# An antibody Fv against ribosomal protein L35Ae

The binder covered a patch of helix, strands and loops on the 50S ribosomal protein L35Ae from Candidatus Lokiarchaeota, where several basic side chains lay among hydrophobic ones. None of these antibodies was made or assayed, so every structure and outcome here was computed.

Target sequence: MSDIVIGLKGSIVNYRMSKKIIHPRFSILMFDGITTRTDAGKKLLGHTVHWTTSSGKVMKGKITRVHGNNGAVCAHFKDGGLPGQAFGTKVTIVK

Starting Fv: VH: QVQLQQSGAELVRPGTSVKISCKASGYGAAFFQIGWVKQRPGHGLEWIGDIFLLKGTTNYNEKFKGKATLTADTSSSTAYMQLSSLTSEDSAVYFCATETPIDIYWGQGTTLTVSS VL: DIQMTQSSSSFSVSLGDRTTITCKASEDIGRVVAWFQQKPGNAPRLLISGASNLATGVPSRFSGSGSGKDYTLSITSLQTEDVATYYCQQELKNVFTFGGGTKLEIK

The two are predicted to dock like this:
Amino acid sequence: MSDIVIGLKGSIVNYRMSKKIIHPRFSILMFDGITTRTDAGKKLLGHTVHWTTSSGKVMKGKITRVHGNNGAVCAHFKDGGLPGQAFGTKVTIVK
Amino acid sequence: QVQLQQSGAELVRPGTSVKISCKASGYGAAFFQIGWVKQRPGHGLEWIGDIFLLKGTTNYNEKFKGKATLTADTSSSTAYMQLSSLTSEDSAVYFCATETPIDIYWGQGTTLTVSS
Amino acid sequence: DIQMTQSSSSFSVSLGDRTTITCKASEDIGRVVAWFQQKPGNAPRLLISGASNLATGVPSRFSGSGSGKDYTLSITSLQTEDVATYYCQQELKNVFTFGGGTKLEIK
């Protein structure tokens, strides 16, 4: 159950078209091969993700909700939101 | 800043149709997926379906196919729900709602009374 | 469709007490469950997502737990503003379904 997705890569997706970040600690993620709400819920919910800065600092997030019907999820980064340069880059499920 | 504003209460006769609107405002409103929920006393909450405002793509609860028709006007960021062949069972409060990364935002509700 | 059952339709509780509202799914929903609060005349308000994740602005006296088919919403130190009807909702499958609701009343 839990180990099937460890190491899975995802992209930080943002349909936001504004320069103002309204949701500083929440990000929408799409993971490779996860394309339905049911799969996102069963496989991704509750997992921890890492995003690594260019300097090597790790930002940790938790997948807290399924978002939409196409496999997207919402992750909460409690220690600080992802910088704008994170959009379009990869995250990894680590546990 | 996200707001959903619904049209006003309706009093209608059986066998007619009604169209309820839900206008979205706030950042990114054109990208909202607007869901519709029916609430009758004694029956709780029922999800009817949703519509993606930008594309008009719909998804329905099978129970409401033929009863409810969801449409959108992208230029005004407004979703519509038409209810057809009205009966007393359609008397309810209808809510629209949209999910954002932070929260779920709800319209104020539209009361429909179907009375002969 | 996934049925969501809230076995108690109402509770009477004293201010300051702890109370627990339960919700049972007809199949394993993988913790893809939300809890809503609704007061008369108002739209529902999201309290909990993903079984245990508190929504923004919701007081910490609310908490959620559970797995598989069985889920709970807990309120510690009940306040007067907590008098409402509470609904669970499965969000795993795209015919979203709600529990029948549990109304909290003050003794």
């Amino acid at each position: 159950m839990s180990d099937i997705v460890i190491g899975l890569k995802g992209s930080i997706v943002n349909y936001r078209m504004s320069k103002k970040i309204i949701h500083p600690r929440f990000s929408i993620l799409m993971f490779d091969g996860i394309t339905t709400r049911t799969d996102a819920g069963k496989k991704l919910l509750g997992h921890t993700v890492h995003w690594t800065t260019s300097s090597g600092k790790v930002m940790k997030g938790k997948i807290t909700r399924v978002h939409g019907n196409n496999g997207a999820v919402c992750a909460h980064f409690k220690d600080g939101g992802l910088p704008g340069q994170a959009f379009g880059t990869k995250v990894t499920i680590v546990k | 800043q996200v707001q959903l504003q619904q049209s006003g209460a309706e009093l209608v006769r059986p066998g007619t149709s009604v169209k309820i609107s839900c206008k979205a405002s706030g950042y990114g409103a054109a990208f909202f997926q607007i869901g519709w929920v029916k609430q009758r006393p004694g029956h709780g909450l029922e999800w009817i379906g949703d519509i993606f405002l930008l594309k008009g793509t719909t998804n329905y609860n099978e129970k409401f196919k033929g009863k409810a028709t969801l449409t959108a006007d992208t230029s005004s960021s407004t979703a519509y729900m038409q209810l057809s062949s009205l009966t007393s069972e359609d008397s309810a409060v209808y809510f629209c709602a949209t999910e954002t990364p932070i929260d779920i935002y709800w319209g104020q509700g539209t009361t429909l009374t179907v009375s002969s | 469709d996934i049925q969501m059952t809230q076995s108690s339709s109402s509770f009477s509780v004293s201010l300051g007490d702890r109370t627990t509202i339960t919700c049972k799914a007809s199949e394993d929903i993988g913790r893809v469950v939300a809890w809503f609060q609704q007061k008369p005349g108002n739209a529902p308000r999201l309290l909990i997502s993903g079984a245990s994740n508190l929504a923004t602005g919701v007081p910490s006296r609310f908490s959620g737990s559970g797995s598989g088919k069985d889920y709970t919403l807990s309120i510690t130190s009940l306040q007067t503003e907590d008098v409402a009807t509470y609904y669970c909702q499965q969000e795993l499958k795209n015919v979203f379904t709600f529990g029948g609701g549990t109304k909290l009343e003050i003794k």

Residues were numbered sequentially along each chain, not by an antibody scheme, and those without a heavy-chain or light-chain label belong to the target. Each trial was compared with the parent sequence, meaning the best design up to that point.

## CDR-H3 beside F26 and R65

The first trial, heavy-chain I102→M, replaced a residue that only grazed F26 and R65. It ranked about level with the parent sequence and was set aside. Methionine lay against F26, while heavy-chain F31 lost contact with Y15. A longer hydrophobic side chain apparently offered no net gain.

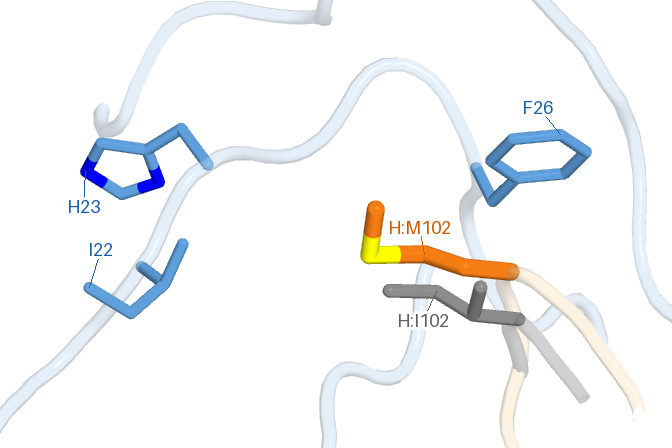
Heavy-chain I102→M near I22, H23 and F26, with the old side chain gray, the new one orange and target residues blue. Each close-up shows one of several predicted models, with close polar atoms joined by dashes; a bond that most other predictions lack is treated as absent in the text.

Heavy-chain E99→P removed a glutamate that rested against R65 and formed a salt bridge with it. The replacement was predicted to improve binding and was kept. Proline hardly reached R65, but the Fv shifted: light-chain E91 took over the salt bridge, and light-chain D28 gained a backbone hydrogen bond to K42. Heavy-chain Y27 and F31 left M17 and Y15, respectively. Proline may have stiffened the loop in a useful shape while another acid paired with the arginine.

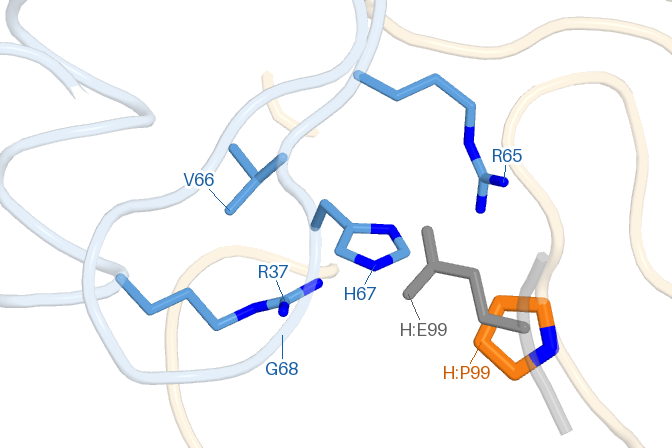
Heavy-chain E99→P with R37, R65, V66, H67 and G68.

## The light chain across the strands and helix

Light-chain N53, in CDR-L2, lay against T64 and hydrogen-bonded to its backbone and to K62. With N53→F the design ranked better and became the parent sequence. The ring settled on K62 and T64, the pose moved again, and heavy-chain Y27 regained M17. Covering the nonpolar parts of lysine and threonine was probably worth more than the hydrogen bonds, which water could also supply.

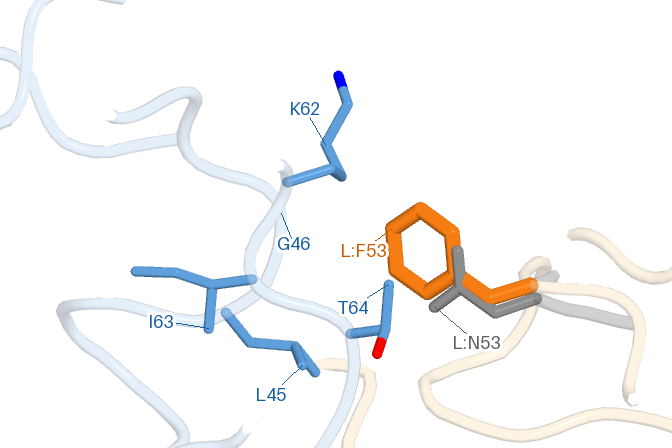
Light-chain N53→F with L45, G46, K62, I63 and T64.

Light-chain K93→E reversed the charge of a CDR-L3 residue that just brushed T38. Predicted binding was essentially unchanged, and lysine stayed. Glutamate was equally remote from T38, and heavy-chain Y27 slipped off M17. The position seemed too peripheral for its charge to matter.

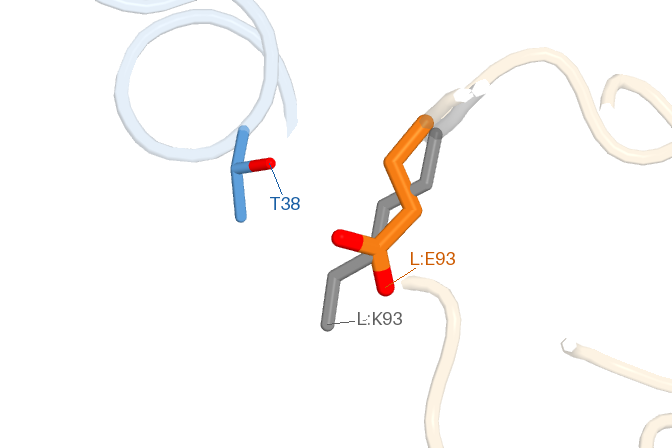
Light-chain K93→E beside T38.

Light-chain V32→I added one carbon to a CDR-L1 side chain resting on G41 in the helix. By the model, the variant was far less likely to bind, and it was dropped. Isoleucine still met G41 and light-chain F53 reached L45, but light-chain D28 lost its bond to K42. These small differences did not explain so large a fall. One possibility was that the close approach to a glycine left no room for extra bulk.

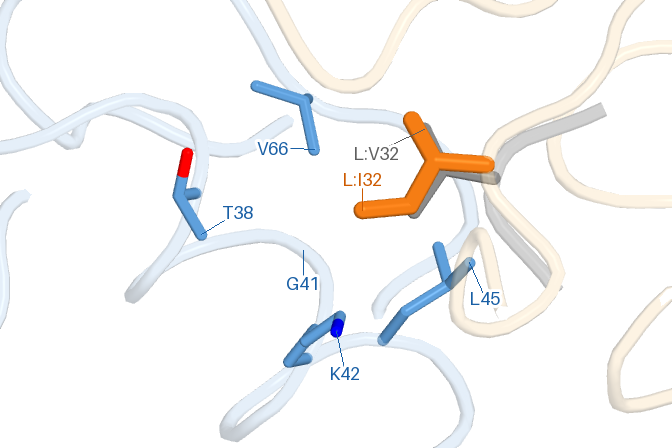
Light-chain V32→I with T38, G41, K42, L45 and V66.

## The loops facing H23, K42 and L45

The next trial combined heavy-chain I102→N with light-chain G30→Y. The isoleucine had by then come to lie on F26, and the glycine skimmed G41, K42 and L45. The pair was predicted to boost binding, and both were carried forward. Asparagine contacted H23 and F26 and hydrogen-bonded to H23, tyrosine lay along K42, and heavy-chain D103 gained a backbone hydrogen bond to R65. Light-chain D28 and L92 both let go of K42. A polar partner for histidine and a ring over the lysine's carbon chain were both plausible benefits, but this trial could not separate them.

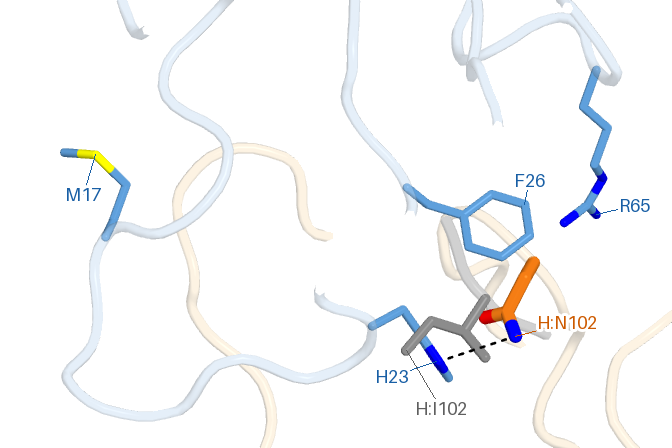
Heavy-chain I102→N with M17, H23, F26 and R65.

Heavy-chain N102→I then reversed one of those replacements, at the residue bonded to H23. It came with light-chain V32→T, where valine now touched G41, L45 and V66. The result was comparable by the score, and neither was adopted. Isoleucine touched H23 and F26 without the hydrogen bond, while threonine held L45 and V66 but not G41. Heavy-chain P101 lost F26, and heavy-chain D103 lost its bond to R65. Unless the effects cancelled, asparagine was dispensable and threonine, being close to valine in size, fitted acceptably.

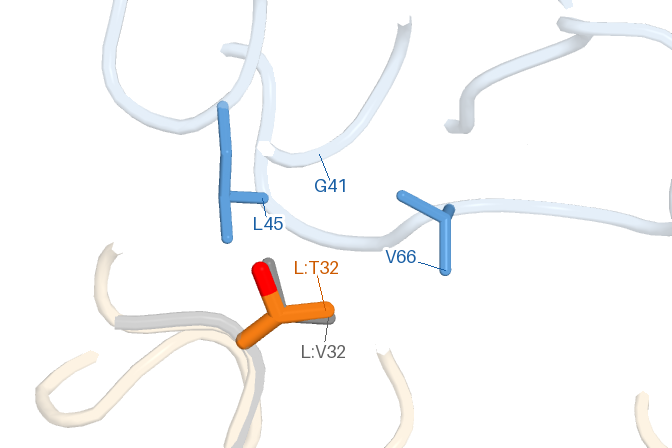
Light-chain V32→T with G41, L45 and V66.

Heavy-chain Y27→L and light-chain Y30→L exchanged two tyrosines, the first lying on Y15 and I22 and the second on K42. Together they were predicted to impair binding and were discarded. Heavy-chain L27 lost Y15 and scarcely reached I22, light-chain L30 still met K42, and heavy-chain F52 left G68. The shorter reach at heavy-chain 27 was a likely cause, although either replacement could have contributed.

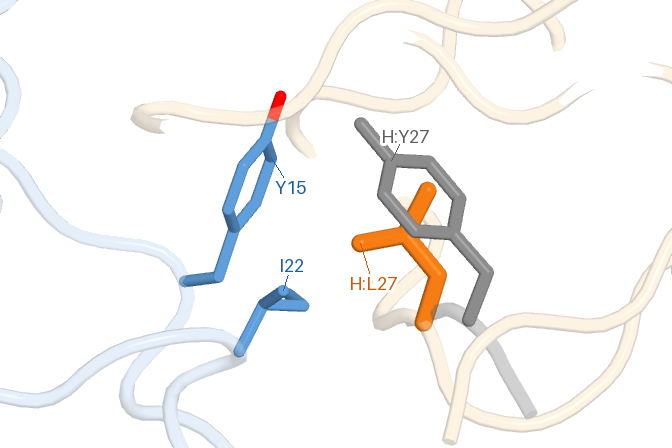
Heavy-chain Y27→L with Y15 and I22.

Light-chain Y30→H, again at the K42 contact, was paired with light-chain G50→W, at a glycine in faint contact with L45 and T64. This design ranked far worse, so the parent sequence stood. Histidine stayed on K42, tryptophan pressed against L45 and G46, and heavy-chain N59 gained a hydrogen bond to N69. However, heavy-chain P101 lost Y15 and I28, and heavy-chain N102 lost its bond to H23. The large indole may have levered CDR-H3 out of place, though histidine's share was unknown.

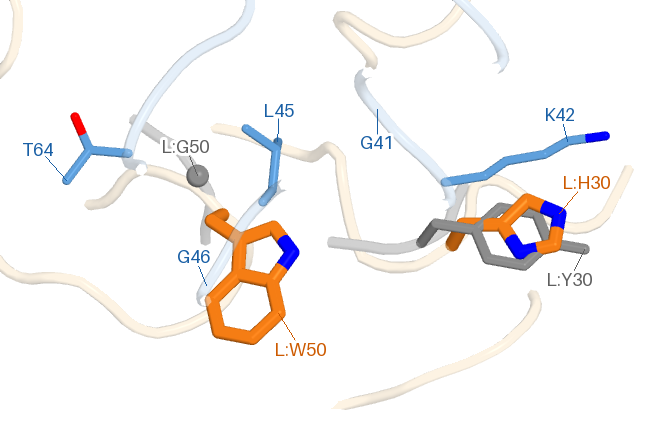
Light-chain G50→W and Y30→H with G41, K42, L45, G46 and T64.

## The heavy-chain loops and CDR-L2

Heavy-chain N102→M, on its own, altered the residue that touched F26 and hydrogen-bonded to H23. The model found it about as likely to bind, and asparagine remained. Methionine kept both neighbours without the bond. That bond therefore seemed to add little, hinting that light-chain Y30 had supplied much of the earlier paired gain.

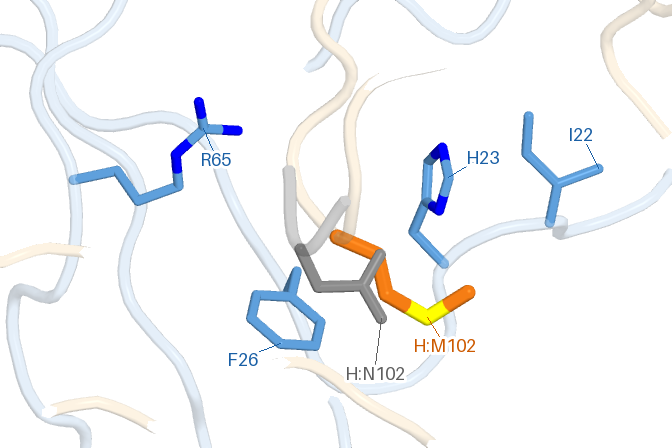
Heavy-chain N102→M with I22, H23, F26 and R65.

Heavy-chain F32→Y added a hydroxyl to a CDR-H1 ring with no consistent target contact. The ranking hardly moved, and the replacement was not kept. Tyrosine found no lasting partner either, which probably explained the indifference.

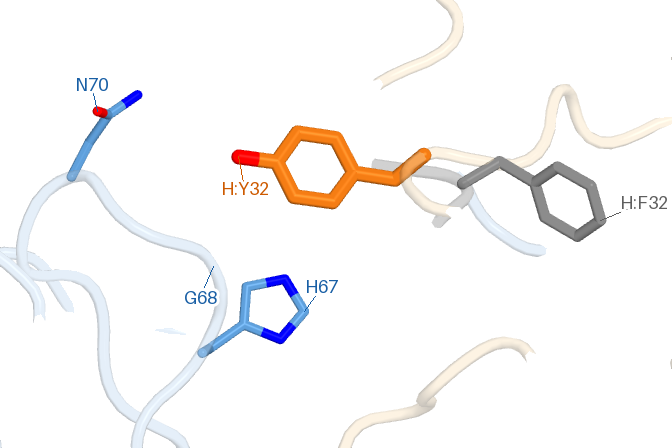
Heavy-chain F32→Y near H67, G68 and N70.

Light-chain F53→Y made the same chemical change to a ring that now covered G46, K62 and T64. It was on a par with the parent sequence by the score, and phenylalanine was retained. Tyrosine held K62 and T64 but not G46, while heavy-chain F32 reached H67. Either ring appeared adequate for this strand surface.

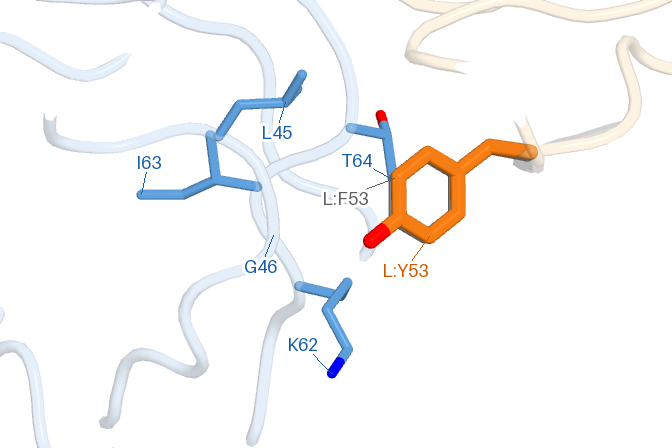
Light-chain F53→Y with L45, G46, K62, I63 and T64.

Heavy-chain G28→Y put a large side chain where glycine had grazed S18. It made no appreciable difference to predicted binding and was left out. Tyrosine reached M17, but heavy-chain I104 lost R65, so one contact may simply have been traded for another.

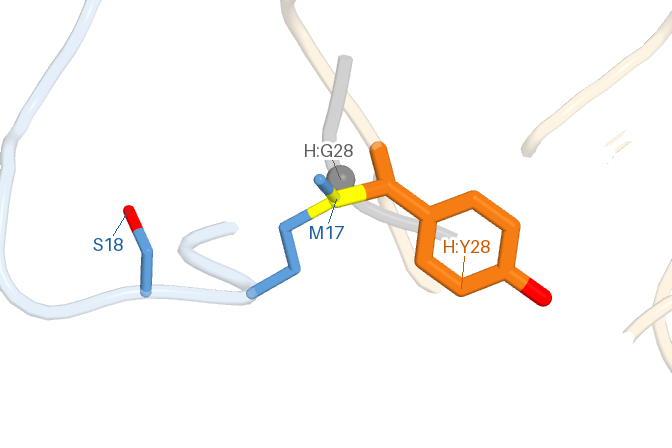
Heavy-chain G28→Y with M17 and S18.

Light-chain F53→R exchanged the ring over G46, K62 and T64 for a flexible cation. It was predicted to diminish binding and was rejected. Arginine kept only T64, and the Fv shifted. Heavy-chain F32 gained F26 and H67 and heavy-chain F52 gained H67, but heavy-chain P101 lost Y15 and I28 and heavy-chain N102 lost its bond to H23. Losing the ring was the likely cost, perhaps compounded by repulsion from K62.

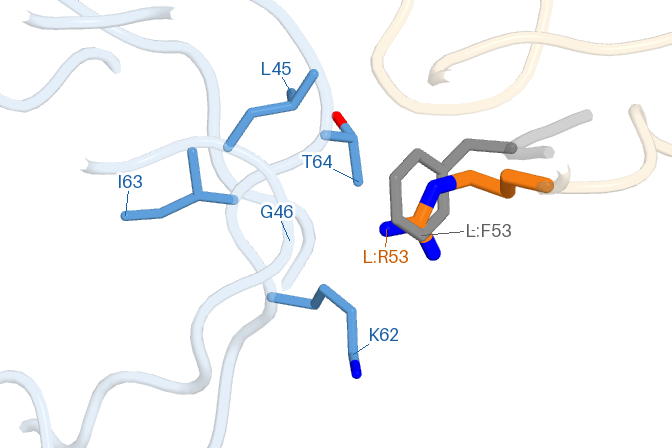
Light-chain F53→R with L45, G46, K62, I63 and T64.

Heavy-chain G26→A added a methyl group at a position with no stable target contact. The variant ranked much the same, so glycine stayed. Alanine also remained clear of the target, and the loop evidently accommodated it.

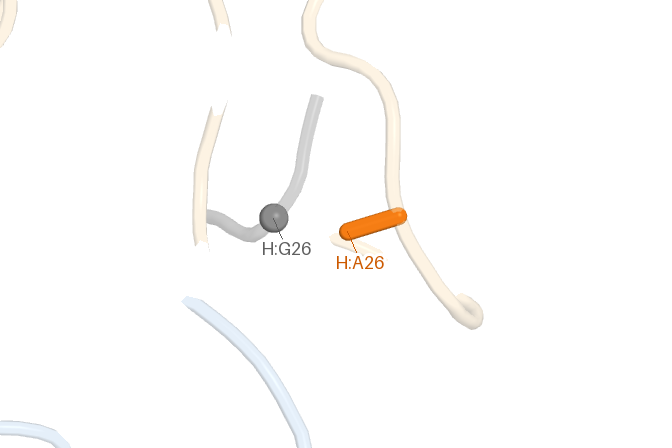
Heavy-chain G26→A, with no target residue close enough to be drawn.

Light-chain F53→T placed a small polar residue at the site spanning G46, K62 and T64. This design was inferior by the score and was not retained. Threonine touched only T64. Since it carried no charge, lost coverage of K62 and G46 was the simplest explanation shared with arginine.

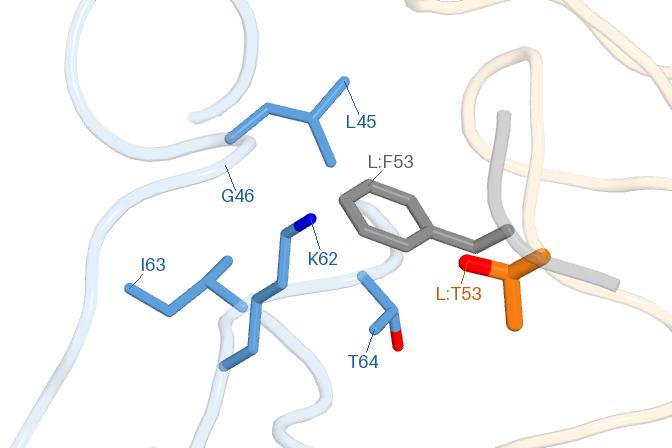
Light-chain F53→T with L45, G46, K62, I63 and T64.

## What the L35Ae surface favored

The best design carried heavy-chain E99→P and I102→N with light-chain G30→Y and N53→F. It ranked far better than the starting Fv, and its interface was predicted with confidence.

Final Fv: VH: QVQLQQSGAELVRPGTSVKISCKASGYGAAFFQIGWVKQRPGHGLEWIGDIFLLKGTTNYNEKFKGKATLTADTSSSTAYMQLSSLTSEDSAVYFCATPTPNDIYWGQGTTLTVSS VL: DIQMTQSSSSFSVSLGDRTTITCKASEDIYRVVAWFQQKPGNAPRLLISGASFLATGVPSRFSGSGSGKDYTLSITSLQTEDVATYYCQQELKNVFTFGGGTKLEIK

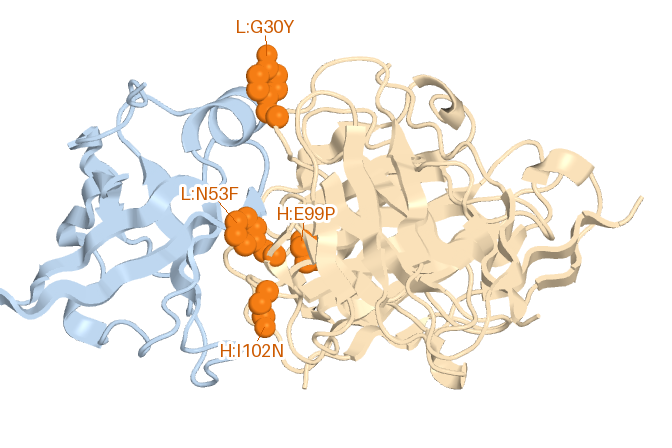
The final complex, with the target pale blue, the binder pale orange and the side chains that differ from the start as orange spheres.

In the final model, heavy-chain P101 sat among Y15, H23, F26, I28 and C74, while heavy-chain T100 and D103 made backbone hydrogen bonds to R65. Light-chain E91, L92 and F96 held R37, T38 and G41. These residues were never varied, but designs that pulled heavy-chain P101 off Y15 and I28 ranked worse.

The predictions favored an aromatic ring at light-chain 53 over K62 and T64, proline rather than glutamate at heavy-chain 99, and a residue no larger than valine at light-chain 32. On the less direct evidence of paired replacements, they also favored tyrosine at light-chain 30 against K42, tyrosine at heavy-chain 27 against Y15 and I22, and glycine at light-chain 50. Heavy-chain 102 accepted polar or hydrophobic residues, and the replacements at heavy-chain 26, 28 and 32 and light-chain 93 changed little. The predictions argued against arginine or threonine at light-chain 53, and against extra bulk at light-chain 32 and probably 50, where the Fv came close to G41 and L45.